Substitutions in an antibody Fv directed at HypC

The target is the hydrogenase maturation factor HypC from Pseudomonadota.

Target sequence: MCLAIPAKITALLPDGMAKVSLDGVSKVISVALIDDPAVGDYVVLHVGYALTKIDAEEAQRTLELLAEAGALAAPVPEGAA

Starting Fv, with heavy and light chains each numbered sequentially: VH: QVQLQESGPGLVKPSETLSLTCTVSGFLDSFDEKHWVRQAPGKGLEWLGVIADFDFTLYNTPFTSRLTISVDTSKNQFSLKLSSVTAADTAVYYCARIDWFGNVHWGQGTLVTVSS VL: EIVLTQSPDFQSVTPKEKVTITCRASQSVESVLHWYQQKPDQSPKLLIKHASTLASGIPSRFSGSGSGTDFTLTINSLEAEDAATYYCQQDYSAEDTFGQGTKLEIK

Co-folded model of the target and the binder:
């Protein structure tokens, strides 16, 4: 089962890259597919890429629910791990 | 069992280039973050830089003019080159890998001494 | 650059006592802060990830707390094998940083 966990952009990096926080796990990923990425934006990840932005309130609510349930620190993408 | 192993010369002359290779047993996934960290004798840990997917590199600011990190996925290896070394670069050098899930795997470390 | 400042730099402690080590970040790192233990001549070993989550295989006498800028590592009922240097580390910002370390000795 693939669980989409929102990730927050914490830093913009050169060359269309960014650092994101996925439930406290930091990752360096590509944001080349995101229009106008900014620190604080929430995105949905697919292994190595941010695919889309999501609403910050929806992202925060999802993160709170996952934290209460003891969910994984990162999604387990099908075919990646 | 060793998952990561640093290798390279243990002694480097001043002004020359320090060159190290980290060999990963098993898969070196392109999405893993590949880090170098060093520790001078009796001192704390110092992050040097990372190479990530798409050969993206980021170096600790004081090292940007001297440091090169590269990867050879066909050999499951990533490497460090630090140019123009001085005695201040004497340290134990660690490679580390952070996988997609945030698990951190460290090499055993290798001492590099910069001396005439 | 986010600077992590640990306190104390050094502590000599009697076995079975409770030990508290602090880490203060110059800017918020939310909860993206980790604790490492390093014994002489060994690689660093992850103790606590994400401020409070115990890493696999780590004894329950270790715990972490905090968020934002102020973080604490606690060792409840110190054992002789806990003599080591402890580092906090953040990977929230672009560049990773480590605290300066806290050396813990057993009396």
């Amino acid at each position: 089962m693939c669980l989409a966990i929102p990730a927050k952009i914490t830093a913009l990096l050169p060359d269309g890259m960014a650092k994101v926080s996925l439930d406290g796990v930091s990752k360096v990923i590509s944001v080349a597919l995101i229009d106008d990425p900014a620190v604080g934006d929430y995105v949905v990840l697919h292994v190595g890429y941010a695919l889309t932005k999501i609403d910050a309130e929806e992202a925060q609510r999802t993160l709170e629910l996952l934290a209460e349930a003891g969910a994984l620190a990162a999604p387990v993408p099908e075919g990646a791990a | 069992q060793v998952q990561l192993q640093e290798s390279g010369p243990g002694l480097v002359k001043p002004s020359e280039t320090l060159s190290l290779t980290c060999t990963v047993s098993g898969f070196l996934d392109s999405f893993d973050e590949k880090h170098w960290v060093r520790q001078a004798p009796g001192k704390g840990l110092e992050w040097l830089g990372v190479i990530a997917d798409f050969d993206f590199t980021l170096y600790n600011t004081p090292f940007t003019s001297r440091l090169t990190i590269s990867v050879d996925t066909s050999k499951n290896q990533f490497s460090l080159k630090l140019s123009s070394v001085t005695a201040a670069d004497t340290a134990v050098y660690y490679c580390a890998r952070i996988d997609w899930f945030g698990n951190v795997h460290w090499g055993q470390g290798t001492l590099v001494t910069v001396s005439s | 650059e986010i600077v992590l400042t640990q306190s104390p730099d050094f502590q000599s402690v009697t076995p079975k006592e409770k030990v508290t080590i602090t880490c203060r970040a110059s800017q918020s790192v939310e909860s993206v802060l980790h604790w490492y233990q390093q014994k002489p001549d060994q690689s660093p070993k992850l103790l606590i990830k994400h401020a409070s989550t115990l890493a696999s295989g780590i004894p329950s006498r270790f715990s972490g707390s905090g968020s934002g800028t102020d973080f604490t590592l606690t060792i409840n009922s110190l054992e002789a094998e806990d003599a080591a240097t402890y580092y906090c580390q953040q990977d929230y910002s672009a560049e990773d940083t480590f605290g300066q370390g806290t050396k813990l000795e057993i009396k």

All structures and binding outcomes described here are computed predictions, not measurements.

Round 1. Light H50D/A94W puts an acid in CDR-L2 and a bulky aromatic in CDR-L3. The starting Fv, which serves as the first reference, has no reliable placement on HypC, so its contacts are unknown. Checked in silico, the pair looks like a downgrade and is dropped. The variant cannot be placed either, leaving the result unexplained.

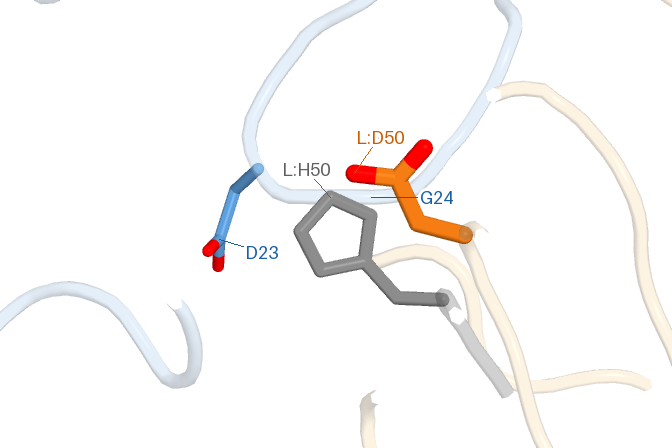
Light H50D near target D23 and G24, with the old side chain gray, the new one orange and target residues blue, as in all close-ups. Only one of the repeated predictions is pictured each time, with dashes for its possible hydrogen bonds; some don't hold up in repeat predictions, and the text doesn't count them.

Round 2. Heavy F56N/light S93I trades a CDR-H2 ring for an amide and a CDR-L3 hydroxyl for a branched hydrocarbon. Neither original residue has assignable contacts. Predicted target binding is diminished in this mutant, and the reference stands. The binding mode remains too uncertain to suggest a cause.

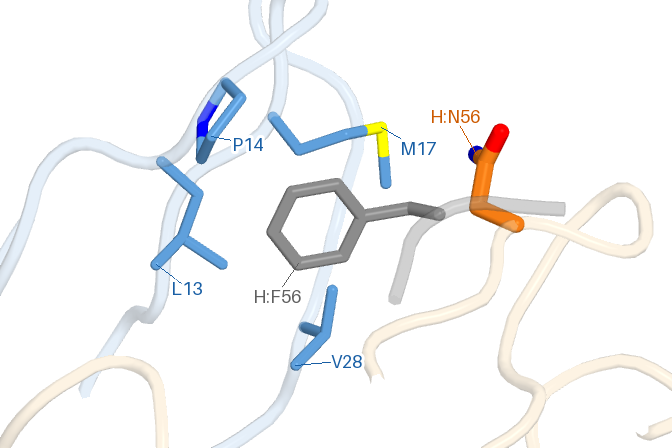
Heavy F56N with target L13, P14, M17 and V28.

Round 3. Heavy D53I replaces a CDR-H2 aspartate whose contacts are likewise undefined. The variant is predicted to bind far more tightly than the reference and takes its place. The complex is now well defined, with heavy I53 grazing target M17, V28, I29, V47 and G48. Because these contacts are light and mostly nonpolar, the gain may owe more to removing a charge that is costly to bury than to new packing.

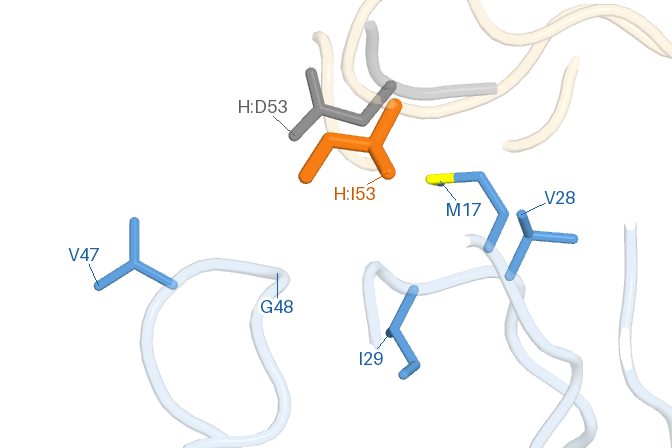
Heavy D53I with target M17, V28, I29, V47 and G48.

Round 4. Heavy A52G/light Y92A trims two side chains. Heavy A52 in CDR-H2 rests on target V28, while light Y92 in CDR-L3 lies against target T10 and forms a backbone hydrogen bond with it. Carrying both substitutions, the modelled complex appears far less stable than the reference, which is retained. The Fv no longer docks reliably. Lost packing or the flexibility of glycine could be responsible, but the two substitutions cannot be separated.

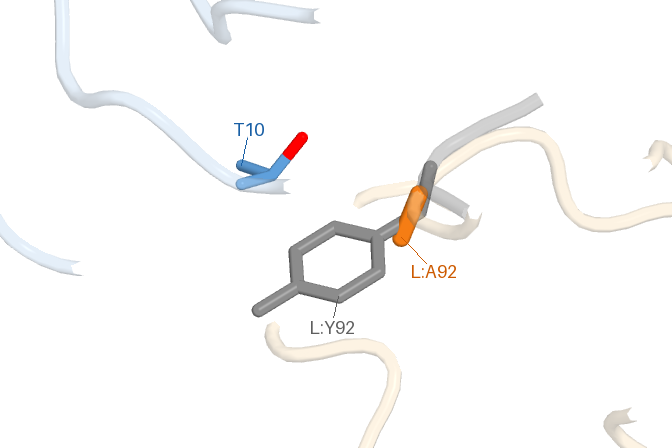
Light Y92A with target T10.

Round 5. Heavy F31D/light E95Y changes a CDR-H1 phenylalanine that contacts target V47 and a CDR-L3 glutamate with no lasting target contact. The variant looks like a better binder in the prediction and becomes the reference. Neither new residue engages HypC steadily, so the contacts do not explain the gain or show which substitution supplies it.

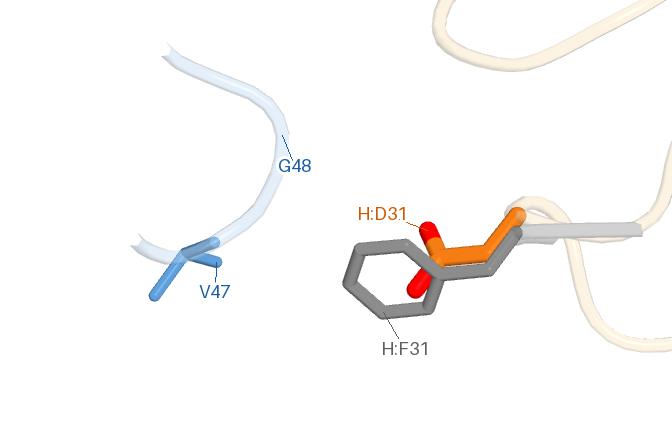
Heavy F31D with target V47 and G48.

Round 6. Light A94E lengthens and charges a CDR-L3 residue that brushes target A11, L13 and K19. In silico, the substitution looks like a wash, and alanine stays. The glutamate leans on target L13 but forms no salt bridge with target K19. The added packing may just offset the cost of bringing a carboxylate near a nonpolar surface.

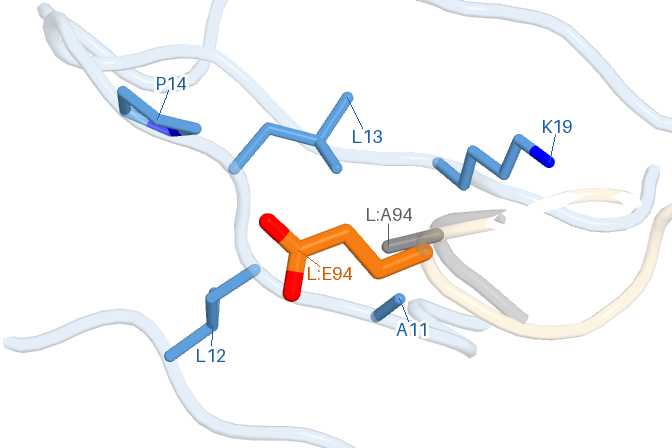
Light A94E with target A11, L12, L13, P14 and K19.

Round 7. Heavy F101L alters a CDR-H3 residue in only marginal contact with target V25. Predicted binding is preserved, and the reference is unchanged. Leucine makes the same faint contact, suggesting that the ring contributes little. Elsewhere, target K27 gains a backbone hydrogen bond with heavy D31, plus packing and a salt bridge with heavy E33, without evident net benefit.

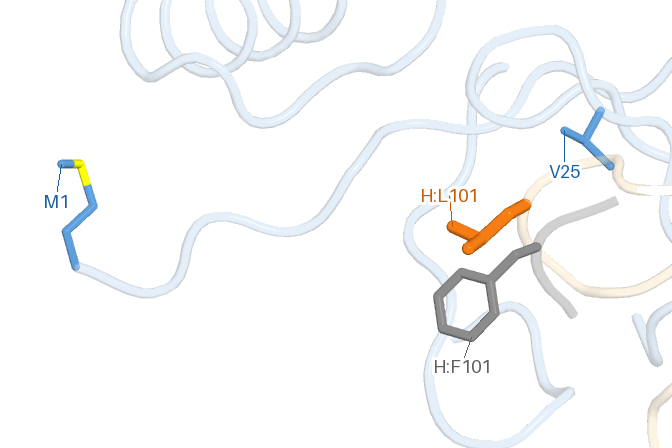
Heavy F101L with target M1 and V25.

Round 8. Heavy F56R replaces the CDR-H2 ring that covers target L13, P14, M17 and V28. This variant is predicted to bind less tightly than the reference and is set aside. Arginine keeps only the contact with target M17, although heavy L58 now reaches target L13. A flexible, charged side chain probably covers this hydrophobic patch less well than a flat nonpolar ring.

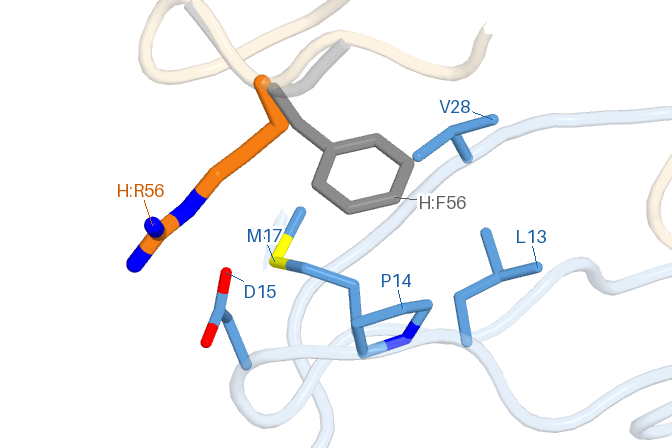
Heavy F56R with target L13, P14, D15, M17 and V28.

Round 9. Heavy F54I/light S31R changes a CDR-H2 ring seated against target M17, S30, G48 and Y49, and a CDR-L1 serine against target P75. With this pair, the computed complex appears much less stable than the reference, and neither is kept. Heavy I54 retains only target Y49, and light R31 scarcely reaches the proline. Loss of the broad aromatic contact is a plausible cause, though the arginine may contribute.

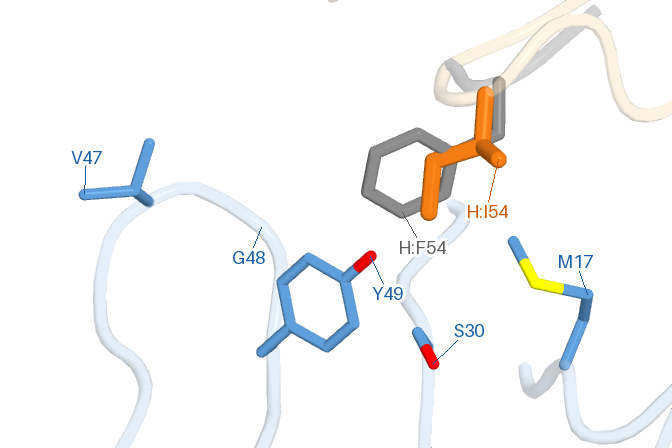
Heavy F54I with target M17, S30, V47, G48 and Y49.

Round 10. Light V32H/A55V replaces a CDR-L1 valine that skims target S21, G24 and S26, and a CDR-L2 alanine with no persistent contact. As modelled, the variant looks like a better binder, and both substitutions enter the reference. Light H32 hydrogen-bonds to target S21 and fits against S21, G24, V25 and S26, whereas light V55 has no steady partner. The longer, polar histidine likely suits this serine-flanked turn, but it is not tested alone.

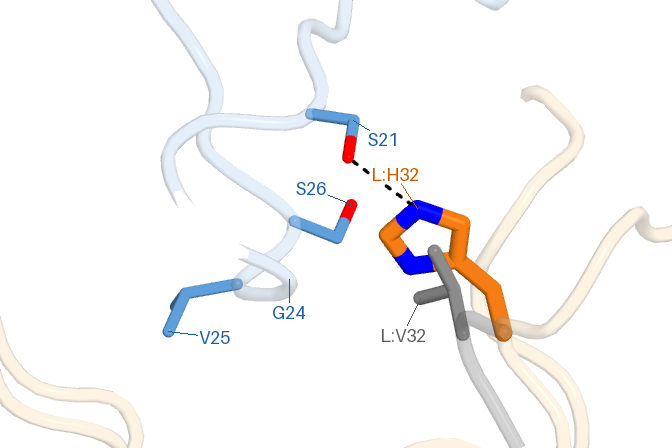
Light V32H with target S21, G24, V25 and S26.

Round 11. Light H50Q changes a CDR-L2 histidine lying against target G24. Checked computationally, it looks neutral and is not adopted. Glutamine preserves the packing, and both it and light H32 gain hydrogen bonds to the backbone of target G24. These bonds may merely replace ones otherwise made with water.

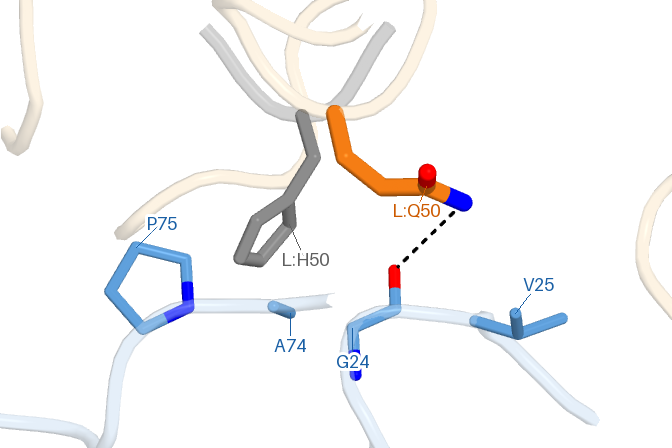
Light H50Q with target G24, V25, A74 and P75.

Round 12. Light D96E extends the CDR-L3 acid that forms a salt bridge with target K19. Expected binding is maintained in the mutant, and the reference keeps aspartate. Glutamate makes the same bridge, presumably because the flexible lysine accommodates the extra methylene.

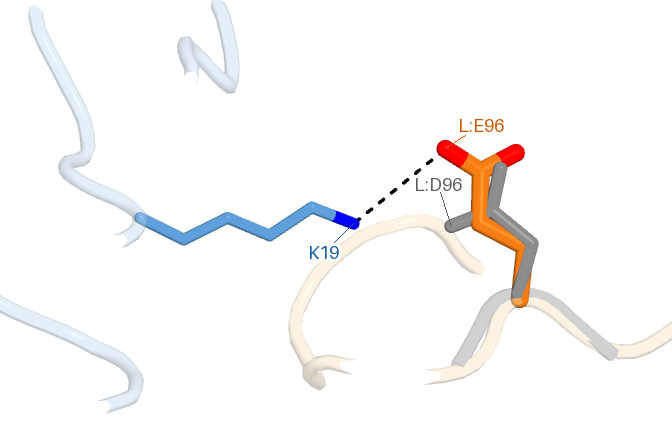
Light D96E with target K19.

Round 13. Heavy A52I enlarges the small CDR-H2 residue resting on target V28. The variant is predicted to bind far less tightly than the reference and is discarded. Isoleucine still meets target V28, but heavy E33 loses its hydrogen bond to that residue's backbone, and heavy F54 parts from target S30 and G48. New hydrogen bonds from light H32 and D91 to target S26 do not compensate. The added bulk probably wedges the neighboring heavy-chain residues away from HypC.

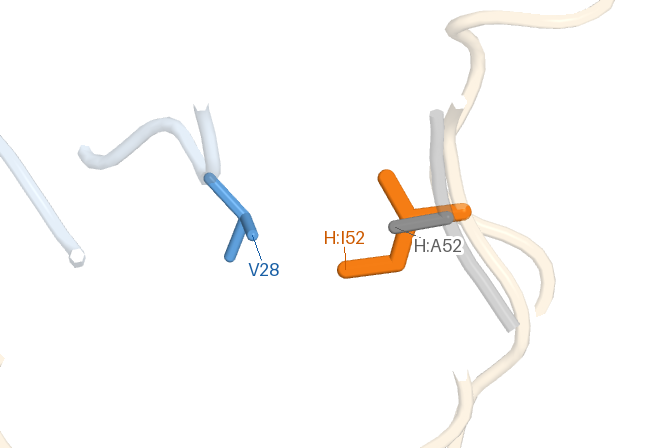
Heavy A52I with target V28.

Round 14. Light Y92F removes the hydroxyl from the tyrosine that meets target T10 through packing and a backbone hydrogen bond. In the model, the variant looks like neither a better nor a worse binder, so tyrosine remains. Phenylalanine keeps both interactions, implying that the hydroxyl is dispensable.

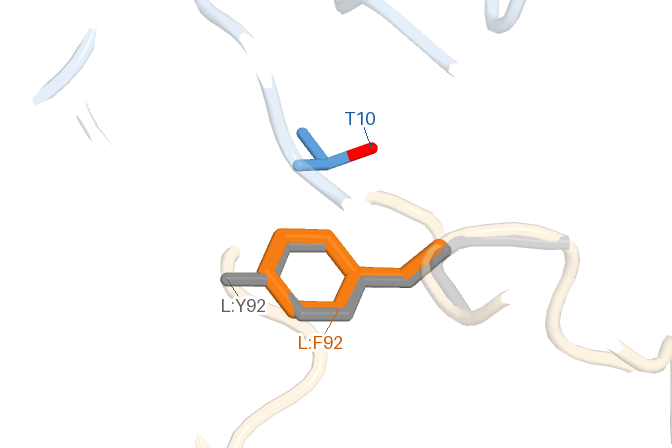
Light Y92F with target T10.

Round 15. Heavy A52L/W100Y alters the alanine on target V28 and the CDR-H3 tryptophan that lies against target L22 and K27, with a backbone hydrogen bond to the latter. In silico, the pair looks like a large downgrade, and the reference holds. Heavy Y100 keeps the bond but loses the packing. Heavy L52 still touches target V28, yet heavy E33 and F54 lose the same contacts as in round 13. Heavy L58 picks up target L13, and light H32 bonds to target S26. Crowding at heavy position 52 again seems likely, and the smaller ring may add to the penalty.

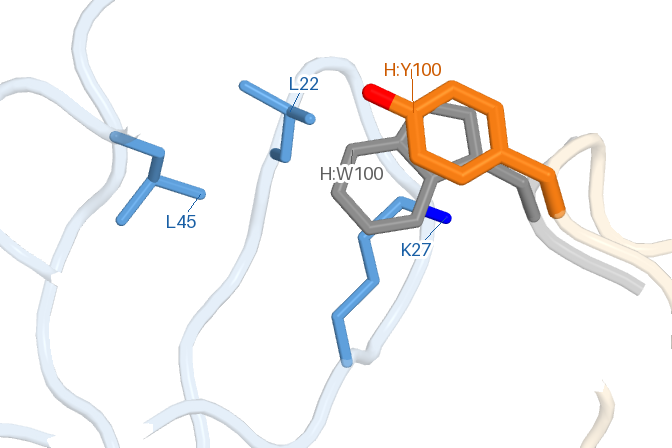
Heavy W100Y with target L22, K27 and L45.

Round 16. Heavy F56M/light Y92S removes two rings, the first covering target L13, P14, M17 and V28 and the second lying on target T10. Carrying these substitutions, the predicted complex appears less stable than the reference, and they are not retained. Light S92 keeps only the backbone hydrogen bond, and heavy M56 holds the patch except for target P14. Heavy L58 shifts from target P14 to L13, light H32 loses its packing on target S26, and light H50 gains target A74. Reduced aromatic packing at either site could explain the decline.

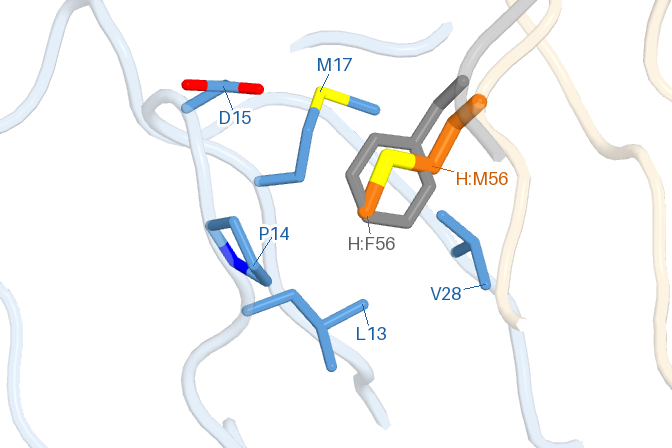
Heavy F56M with target L13, P14, D15, M17 and V28.

The best design overall is the reference established in round 10, carrying heavy F31D/D53I and light V32H/A55V/E95Y. It is predicted to bind far better than the starting Fv, with a confidently modelled interface.

Final sequence: VH: QVQLQESGPGLVKPSETLSLTCTVSGFLDSDDEKHWVRQAPGKGLEWLGVIAIFDFTLYNTPFTSRLTISVDTSKNQFSLKLSSVTAADTAVYYCARIDWFGNVHWGQGTLVTVSS VL: EIVLTQSPDFQSVTPKEKVTITCRASQSVESHLHWYQQKPDQSPKLLIKHASTLVSGIPSRFSGSGSGTDFTLTINSLEAEDAATYYCQQDYSAYDTFGQGTKLEIK

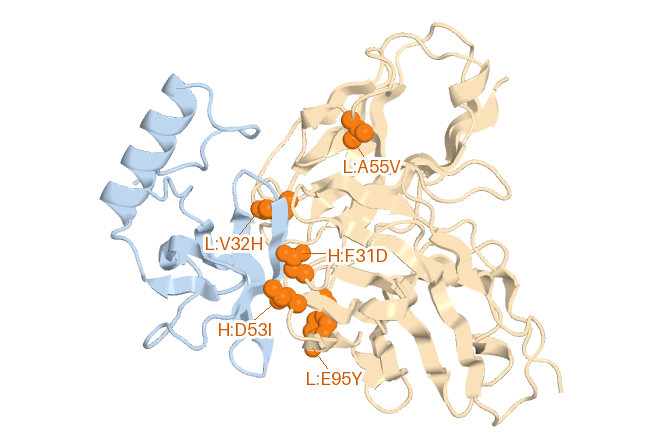
The final complex, with HypC pale blue, the Fv pale orange and side chains that differ from the start as orange spheres.

Against HypC, the predictions favor a nonpolar, closely fitted CDR-H2. Heavy 53 prefers isoleucine to aspartate, the only gain traced to a single substitution. Heavy 52 is best as alanine against target V28, whose backbone bonds to heavy E33. Phenylalanines at heavy 54 and 56 cover the surface around target M17, and heavy W100 covers target L22 and K27, although the evidence for heavy 54 and 100 comes from paired substitutions.

In the light chain, the favored surface is more polar: histidine at 32 beside target S21, either acid at 96 for target K19, and histidine or glutamine at 50 against target G24. Light E30 pairs with target K8, and light residues 91 to 93 make backbone hydrogen bonds with target T10, K19 and S26, with tyrosine or phenylalanine serving at light 92. Light 94 and heavy 101 tolerate the changes tried. The predictions disfavor bulk at heavy 52, an acid at heavy 53, arginine at heavy 56 and variants that strip the rings from heavy 54, heavy 56 or light 92, and they do not consistently reward additional hydrogen bonds or salt bridges.